# Fitting a nanobody to a helical site on an archaeal SAP domain protein

How does a binder grip a surface where small hydrophobic patches lie among long, flexible, positively charged side chains? A SAP domain-containing protein from a Euryarchaeota archaeon poses this problem. Its largely helical site mixes valine and leucine with lysine and arginine, so covering nonpolar carbon must be balanced against stripping water from charges.

The target sequence: MSLASLLETHVKKDDLLKVNKGLGIQARGTKAELTKALLAVTDSSPTRTLTLFNKEVLQQICRKIGSSPTGTKEQLIKRIYSKELRPRK

The starting nanobody, of 120 residues: QVQLVETGGGLVQAGGSLRLSCAASGNISSIDVYGWFRQAPGKQRELVAAIILDRVTIYADSVKGRFTISRDNTKGSVYLQMNSLKPEDTAVYYCAAGDGGIAIEDWDYWGRGTQVTVSS

Predicted structure:
């Protein structure tokens, strides 16, 4: 799935809002608007984007996609990328 | 516990440069995020730059192209190189660290701050 779709589907609006507030970017509007503003800052890079969330949010994403929520922040990001974001062969 | 100590602030003329240093000590092995914030009189504290997992860097729009955050893994130090300084950059600069993301609530540790004053 796309990175935008992953964020809109599996990340809470409040968590997107908190990240956008932390960055000092658009922190009002719909979940789609918050996602668009975030991806503009990270150039839609999966790794740059996912690293902005704390471990708890990454664990929630892992649970929702059926991946293990254990391990380091870096391990969680790699699982999310491999399962949902990696381009097909 | 983590302790953060900033150095390198001072008075500089517009167009000049300064390099801020932050020495991090204590139980820093769990720290994923380091950053610099600034606060001008009468204004809210704002993120200037962050470095995450020692490689992902984020900058406020107002400092992009002028400021560079970096970290020395061997010393546990975080730096902010500030070039082309403007009077608007005048503020107290704070080093901060956390084990979470970029959200304001995720910054657990703060230095005491160092004054940067840019004269016109």

Numbering runs sequentially along each chain and follows no antibody scheme. All structures and changes in binding described here are computed, and none is measured.

Initially, the binder's CDR2 loop meets target Arg48, Thr51, Leu52 and Glu74, while CDR3 reaches from target Lys18 and Leu23 across to Asn54 and Lys73. Each mutant is built on the best design so far and compared with it.

## A103S

Binder Ala103, in CDR3, rests against target Lys18. With serine here, predicted binding falls far below that of the starting design. No reliable pose emerges, so new contacts cannot be assigned. The hydroxyl may give up water without finding a replacement partner.

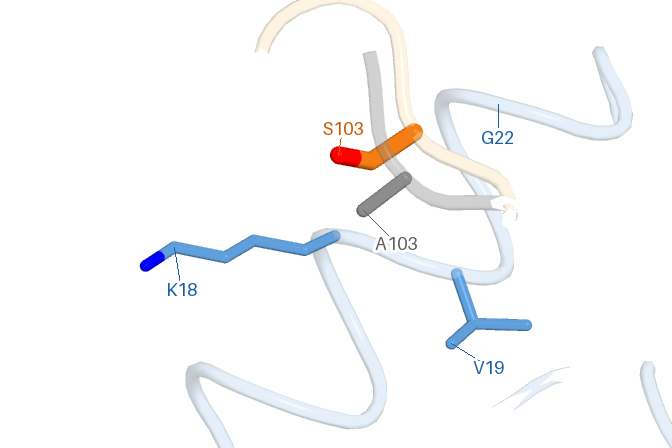
A103S beside target Lys18, Val19 and Gly22, with the old side chain gray, the new one orange and target residues blue. Each close-up shows one of several predicted models, with close polar atoms joined by dashes; some don't hold up in repeat predictions, and the text doesn't count them.

## G101A

Binder Gly101, also in CDR3, only grazes target Leu52, Phe53, Asn54 and Lys73. The alanine mutant is predicted to engage the target far less strongly than the starting design, and its placement is again uncertain. Plausibly there is no room for a methyl group, or the loop needs backbone angles that glycine adopts most easily.

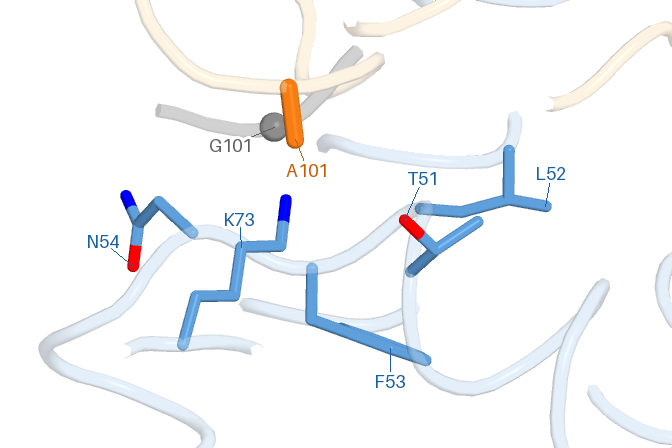
G101A with target Thr51, Leu52, Phe53, Asn54 and Lys73.

## D32N

Binder Asp32, in CDR1, brushes target Lys73. After substitution by asparagine, the binder ends up with about the same predicted binding. Asn32 makes no lasting contact. Elsewhere, framework Leu47 meets target Leu23, and binder Asp106 stops packing against target Asn54. The negative charge appears to contribute little, and Asp32 stays.

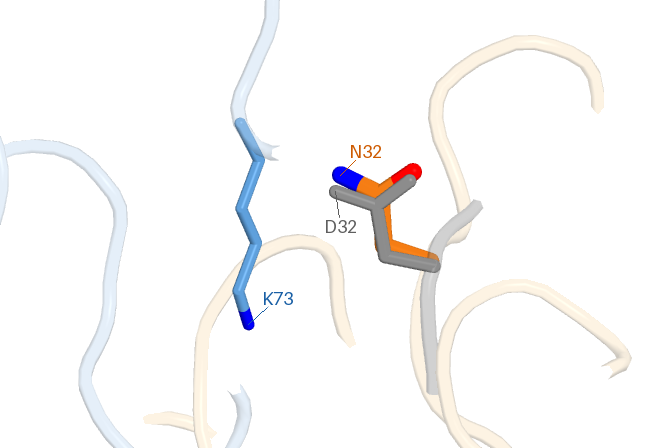
D32N near target Lys73.

## I102V

Binder Ile102, in CDR3, lies against target Val19, Leu23 and Leu52, and shares a backbone hydrogen bond with that Leu52. The valine mutant's predicted binding parallels that of the starting design. Valine keeps the hydrogen bond and both leucine contacts but loses Val19. Binder Ala103 now touches Val19 and binder Leu47 touches Leu23, perhaps compensating. Isoleucine is retained.

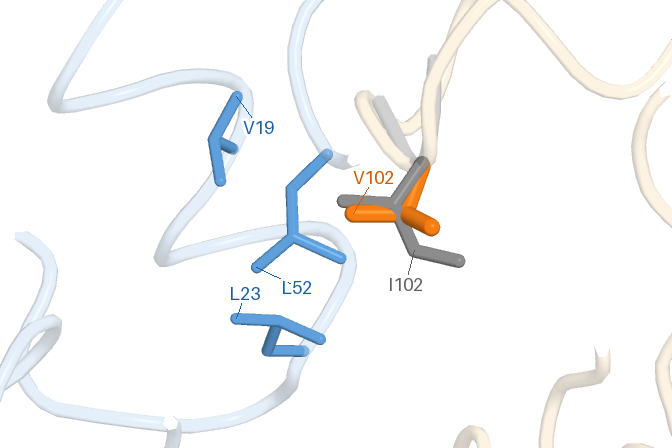
I102V with target Val19, Leu23 and Leu52.

## R55K

Binder Arg55, in CDR2, forms a salt bridge with target Glu74. The lysine mutant is predicted to engage the target about as strongly as the starting design. The bridge survives, suggesting that either positive group can serve. The substitution is not carried forward.

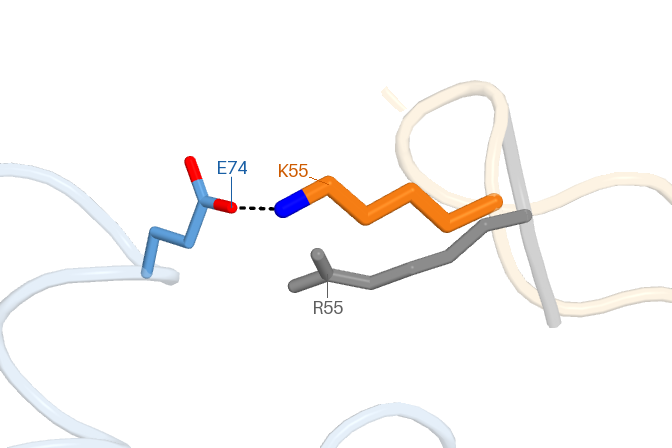
R55K opposite target Glu74.

## I104P

Binder Ile104, in CDR3, sits against target Gly22. With proline in its place, the binder ends up binding better in the prediction. Pro104 touches target Lys21 as well as Gly22. Its compact ring probably fits the helix surface that glycine leaves exposed, and may stiffen the loop in a useful shape. This mutant becomes the best design so far.

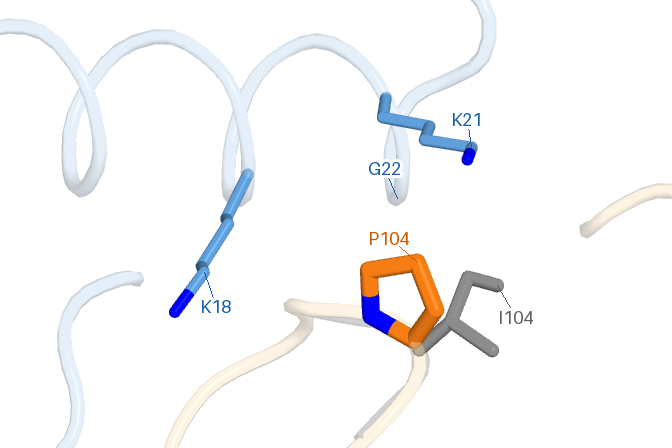
I104P with target Lys18, Lys21 and Gly22.

## I52M

Binder Ile52, in CDR2, contacts target Thr51. The methionine mutant's predicted binding underperforms that of the best design so far. Met52 reaches target Thr51, Lys73 and Glu74, and the binder shifts. Binder Asp32 gains contacts with target Lys55, Thr72 and Lys73, but binder Val56 and Thr57 lose target Arg48, and binder Ile58 loses target Leu52. The longer side chain seems to trade away a better CDR2 fit, so it is not kept.

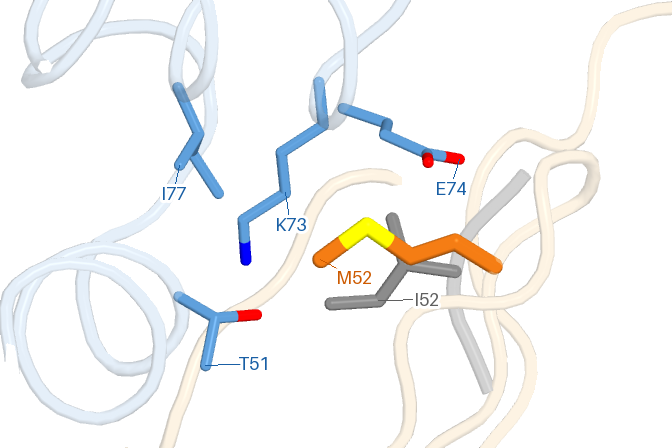
I52M with target Thr51, Lys73, Glu74 and Ile77, the old binder superimposed on the new pose.

## V33I

Binder Val33, in CDR1, makes only glancing contact with target Lys73. The isoleucine mutant is predicted to engage the target more strongly than the best design so far. Ile33 has no persistent target contact, so the interface offers no explanation; the extra carbon might help support the loops from within. Ile33 is carried forward with Pro104.

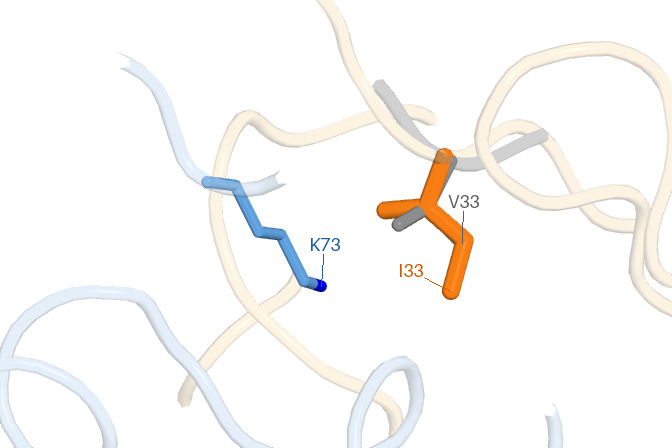
V33I near target Lys73.

## I52L and T57I

In CDR2, binder Ile52 touches target Thr51, and binder Thr57 makes a backbone hydrogen bond to target Arg48. With leucine and isoleucine respectively, the binder ends up with better predicted binding. Binder Leu52 contacts both Thr51 and Leu52 of the target, Ile57 preserves the hydrogen bond, and binder Leu53 now meets Thr51 too. Broader nonpolar packing is a likely reason, though neither substitution can be credited separately. Both join the best design so far.

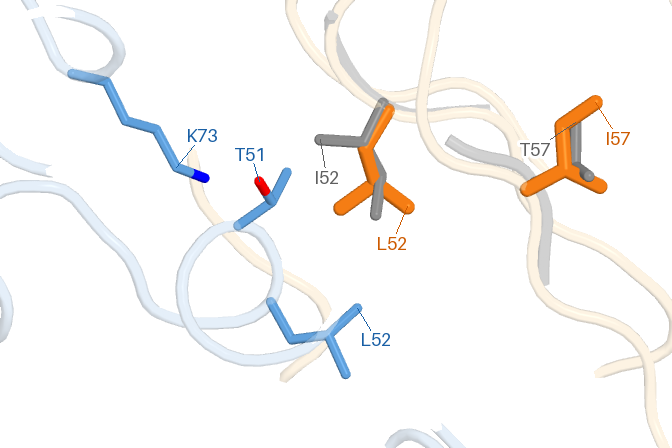
I52L and T57I with target Thr51, Leu52 and Lys73.

## I102G

Glycine removes the side chain with which binder Ile102 covers target Val19, Leu23 and Leu52. The mutant's predicted binding parallels that of the best design so far. The backbone hydrogen bond to target Leu52 persists as the binder repositions. Some CDR2 packing on target Thr51 and Leu52 disappears, while binder Glu46 meets target Gly24, binder Leu47 hydrogen-bonds to target Gly22, and binder Ile58 meets target Arg48. These gains may offset the losses. Ile102 stays.

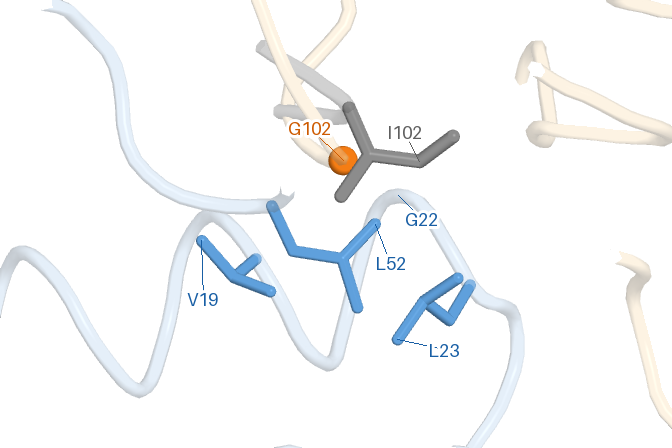
I102G with target Val19, Gly22, Leu23 and Leu52.

## D99H

Binder Asp99, in CDR3, has no regular partner on the target. The histidine mutant is predicted to engage the target about as strongly as the best design so far. His99 also lacks a partner, which probably explains why losing the charge matters little. It is not adopted.

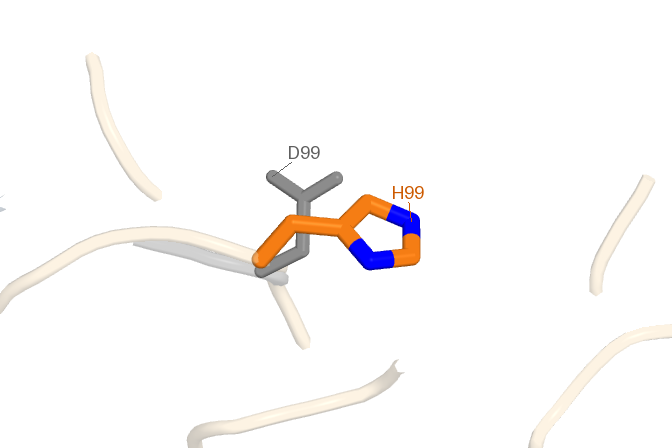
D99H, with no target residue close enough to be drawn.

## V56I and D99H

Binder Val56, in CDR2, now leans on target Arg48 and Thr51, while binder Asp99 remains out of contact. With isoleucine and histidine respectively, the binder ends up with roughly unchanged predicted binding. Ile56 touches the same two residues and His99 none, so the added carbon apparently finds little more to cover. Neither is kept.

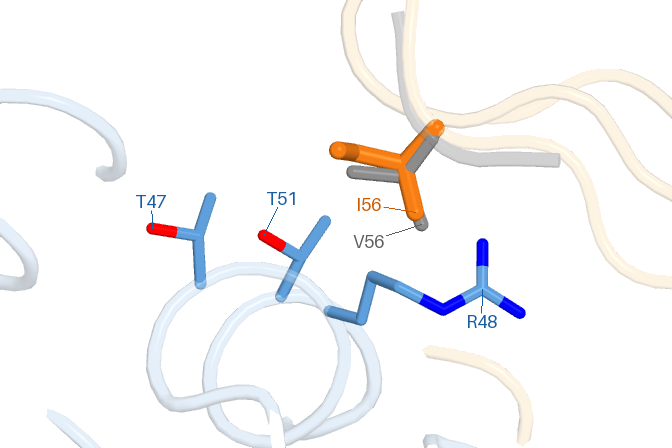
V56I with target Thr47, Arg48 and Thr51.

## D99H and I102G

This mutant changes both the unengaged binder Asp99 and binder Ile102, which covers target Val19, Leu23 and Leu52. Its predicted binding is on a par with that of the best design so far. The pose moves, yet Gly102 keeps the backbone hydrogen bond. His99 packs against target Lys55 and bonds to it backbone to backbone, and binder Asp32 engages target Lys55, Thr72 and Lys73. CDR2 loses contacts with target Arg48, Thr51 and Leu52. The exchange seems even, and neither substitution is retained.

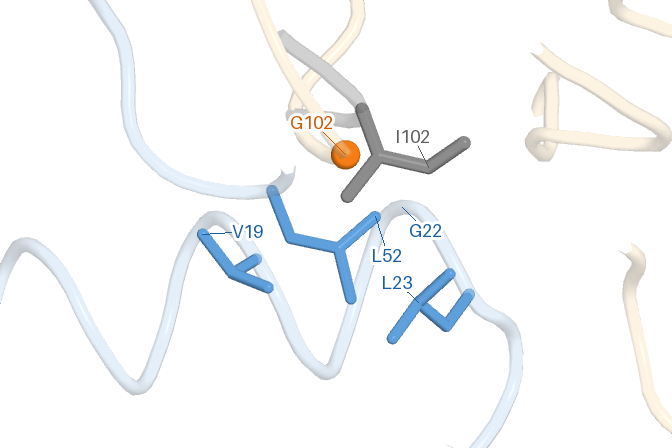
I102G with target Val19, Gly22, Leu23 and Leu52.

## V56I and W107Y

Binder Val56 contacts target Arg48 and Thr51, whereas binder Trp107, in CDR3, has no consistent target contact. With isoleucine and tyrosine respectively, the mutant is predicted to engage the target far less strongly than the best design so far. Ile56 keeps both partners and Tyr107 gains none, so the contacts leave the drop unexplained. The pair is discarded.

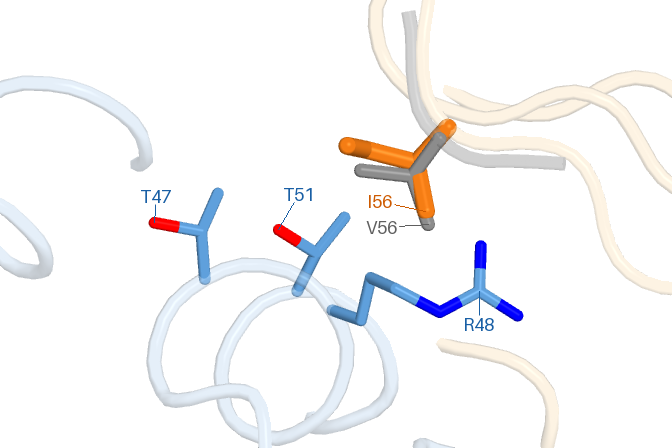
V56I with target Thr47, Arg48 and Thr51.

## W107Y

Here only binder Trp107, which lacks a steady target partner, changes. The binder ends up binding worse in the prediction, though less severely than with V56I added. Tyr107 likewise stays out of contact. The larger tryptophan ring may brace CDR3 against the nanobody's body, and losing that support might make Ile56 harder to accommodate. Trp107 stays.

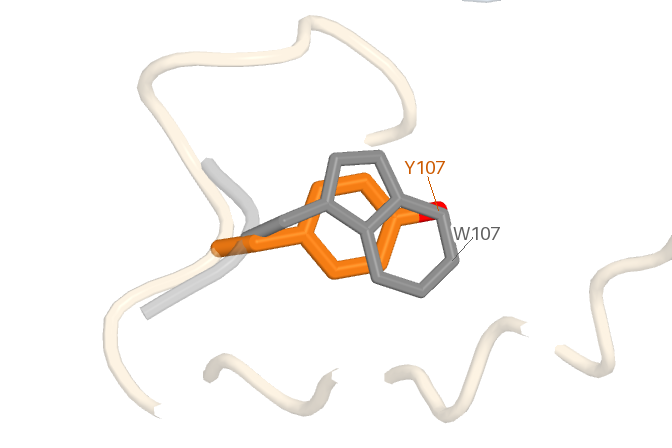
W107Y, with no target residue near enough to be shown.

## A103T

Binder Ala103, against target Lys18, becomes threonine. The mutant's predicted binding falls far short of that of the best design so far. Thr103 still touches Lys18, but the binder shifts. Binder Ile57 gains packing on target Arg48 and binder Ile102 on target Gly22, while binder Leu52 and Leu53 lose their hold on the target's Thr51 and Leu52 patch. Together with the serine result, this suggests that added bulk or a hydroxyl fits poorly here.

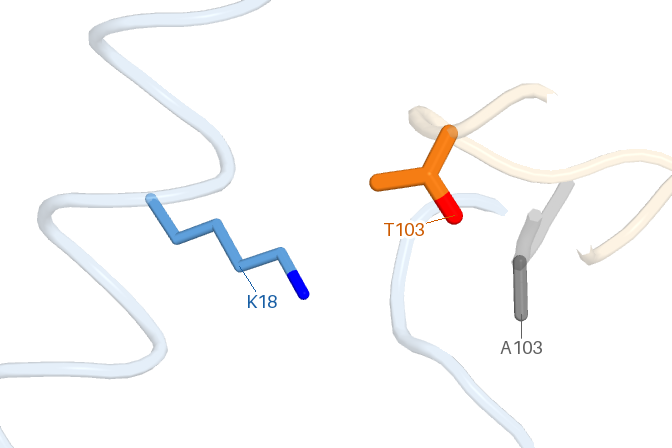
A103T beside target Lys18, the old binder superimposed on the new pose.

## What the target asks of a binder

The best design overall carries V33I, I52L, T57I and I104P. It is predicted to bind far better than the starting nanobody, and its interface is modelled with confidence.

Its sequence: QVQLVETGGGLVQAGGSLRLSCAASGNISSIDIYGWFRQAPGKQRELVAAILLDRVIIYADSVKGRFTISRDNTKGSVYLQMNSLKPEDTAVYYCAAGDGGIAPEDWDYWGRGTQVTVSS

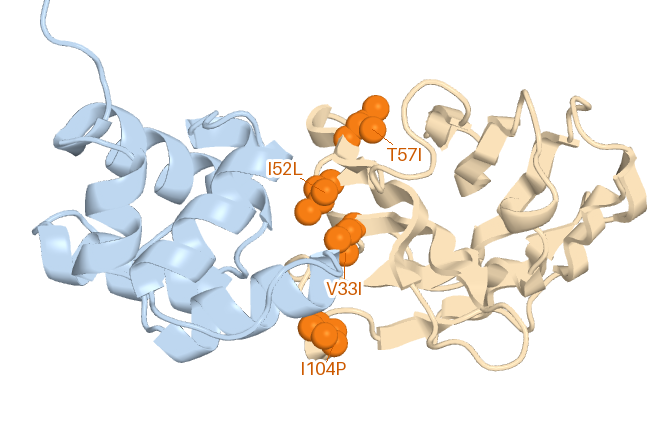
The final complex, with the target pale blue, the binder pale orange and side chains that differ from the start as orange spheres.

The predictions favor an aliphatic CDR2 face, with binder Leu52, Leu53, Val56 and Ile58 spread over target Arg48, Thr51 and Leu52, and the Ile57 backbone bonded to Arg48. Framework Leu47 adds packing on target Leu23.

In CDR3, they favor glycine at 101, alanine at 103 and proline at 104, the latter two against the target helix bearing Lys18, Lys21 and Gly22. Binder position 102 tolerates smaller residues, and every version keeps its backbone hydrogen bond to target Leu52. Binder Gly100 bonds through its backbone to target Lys73, Glu105 forms a salt bridge with target Lys18, and Asp106 rests on target Asn54, although these positions are not varied. Without steady target contact, binder Ile33 and Trp107 are still preferred to their smaller alternatives.

The substitutions to avoid, on these predictions, are alanine at binder position 101, serine or threonine at 103, methionine at 52 and tyrosine at 107, especially alongside isoleucine at 56.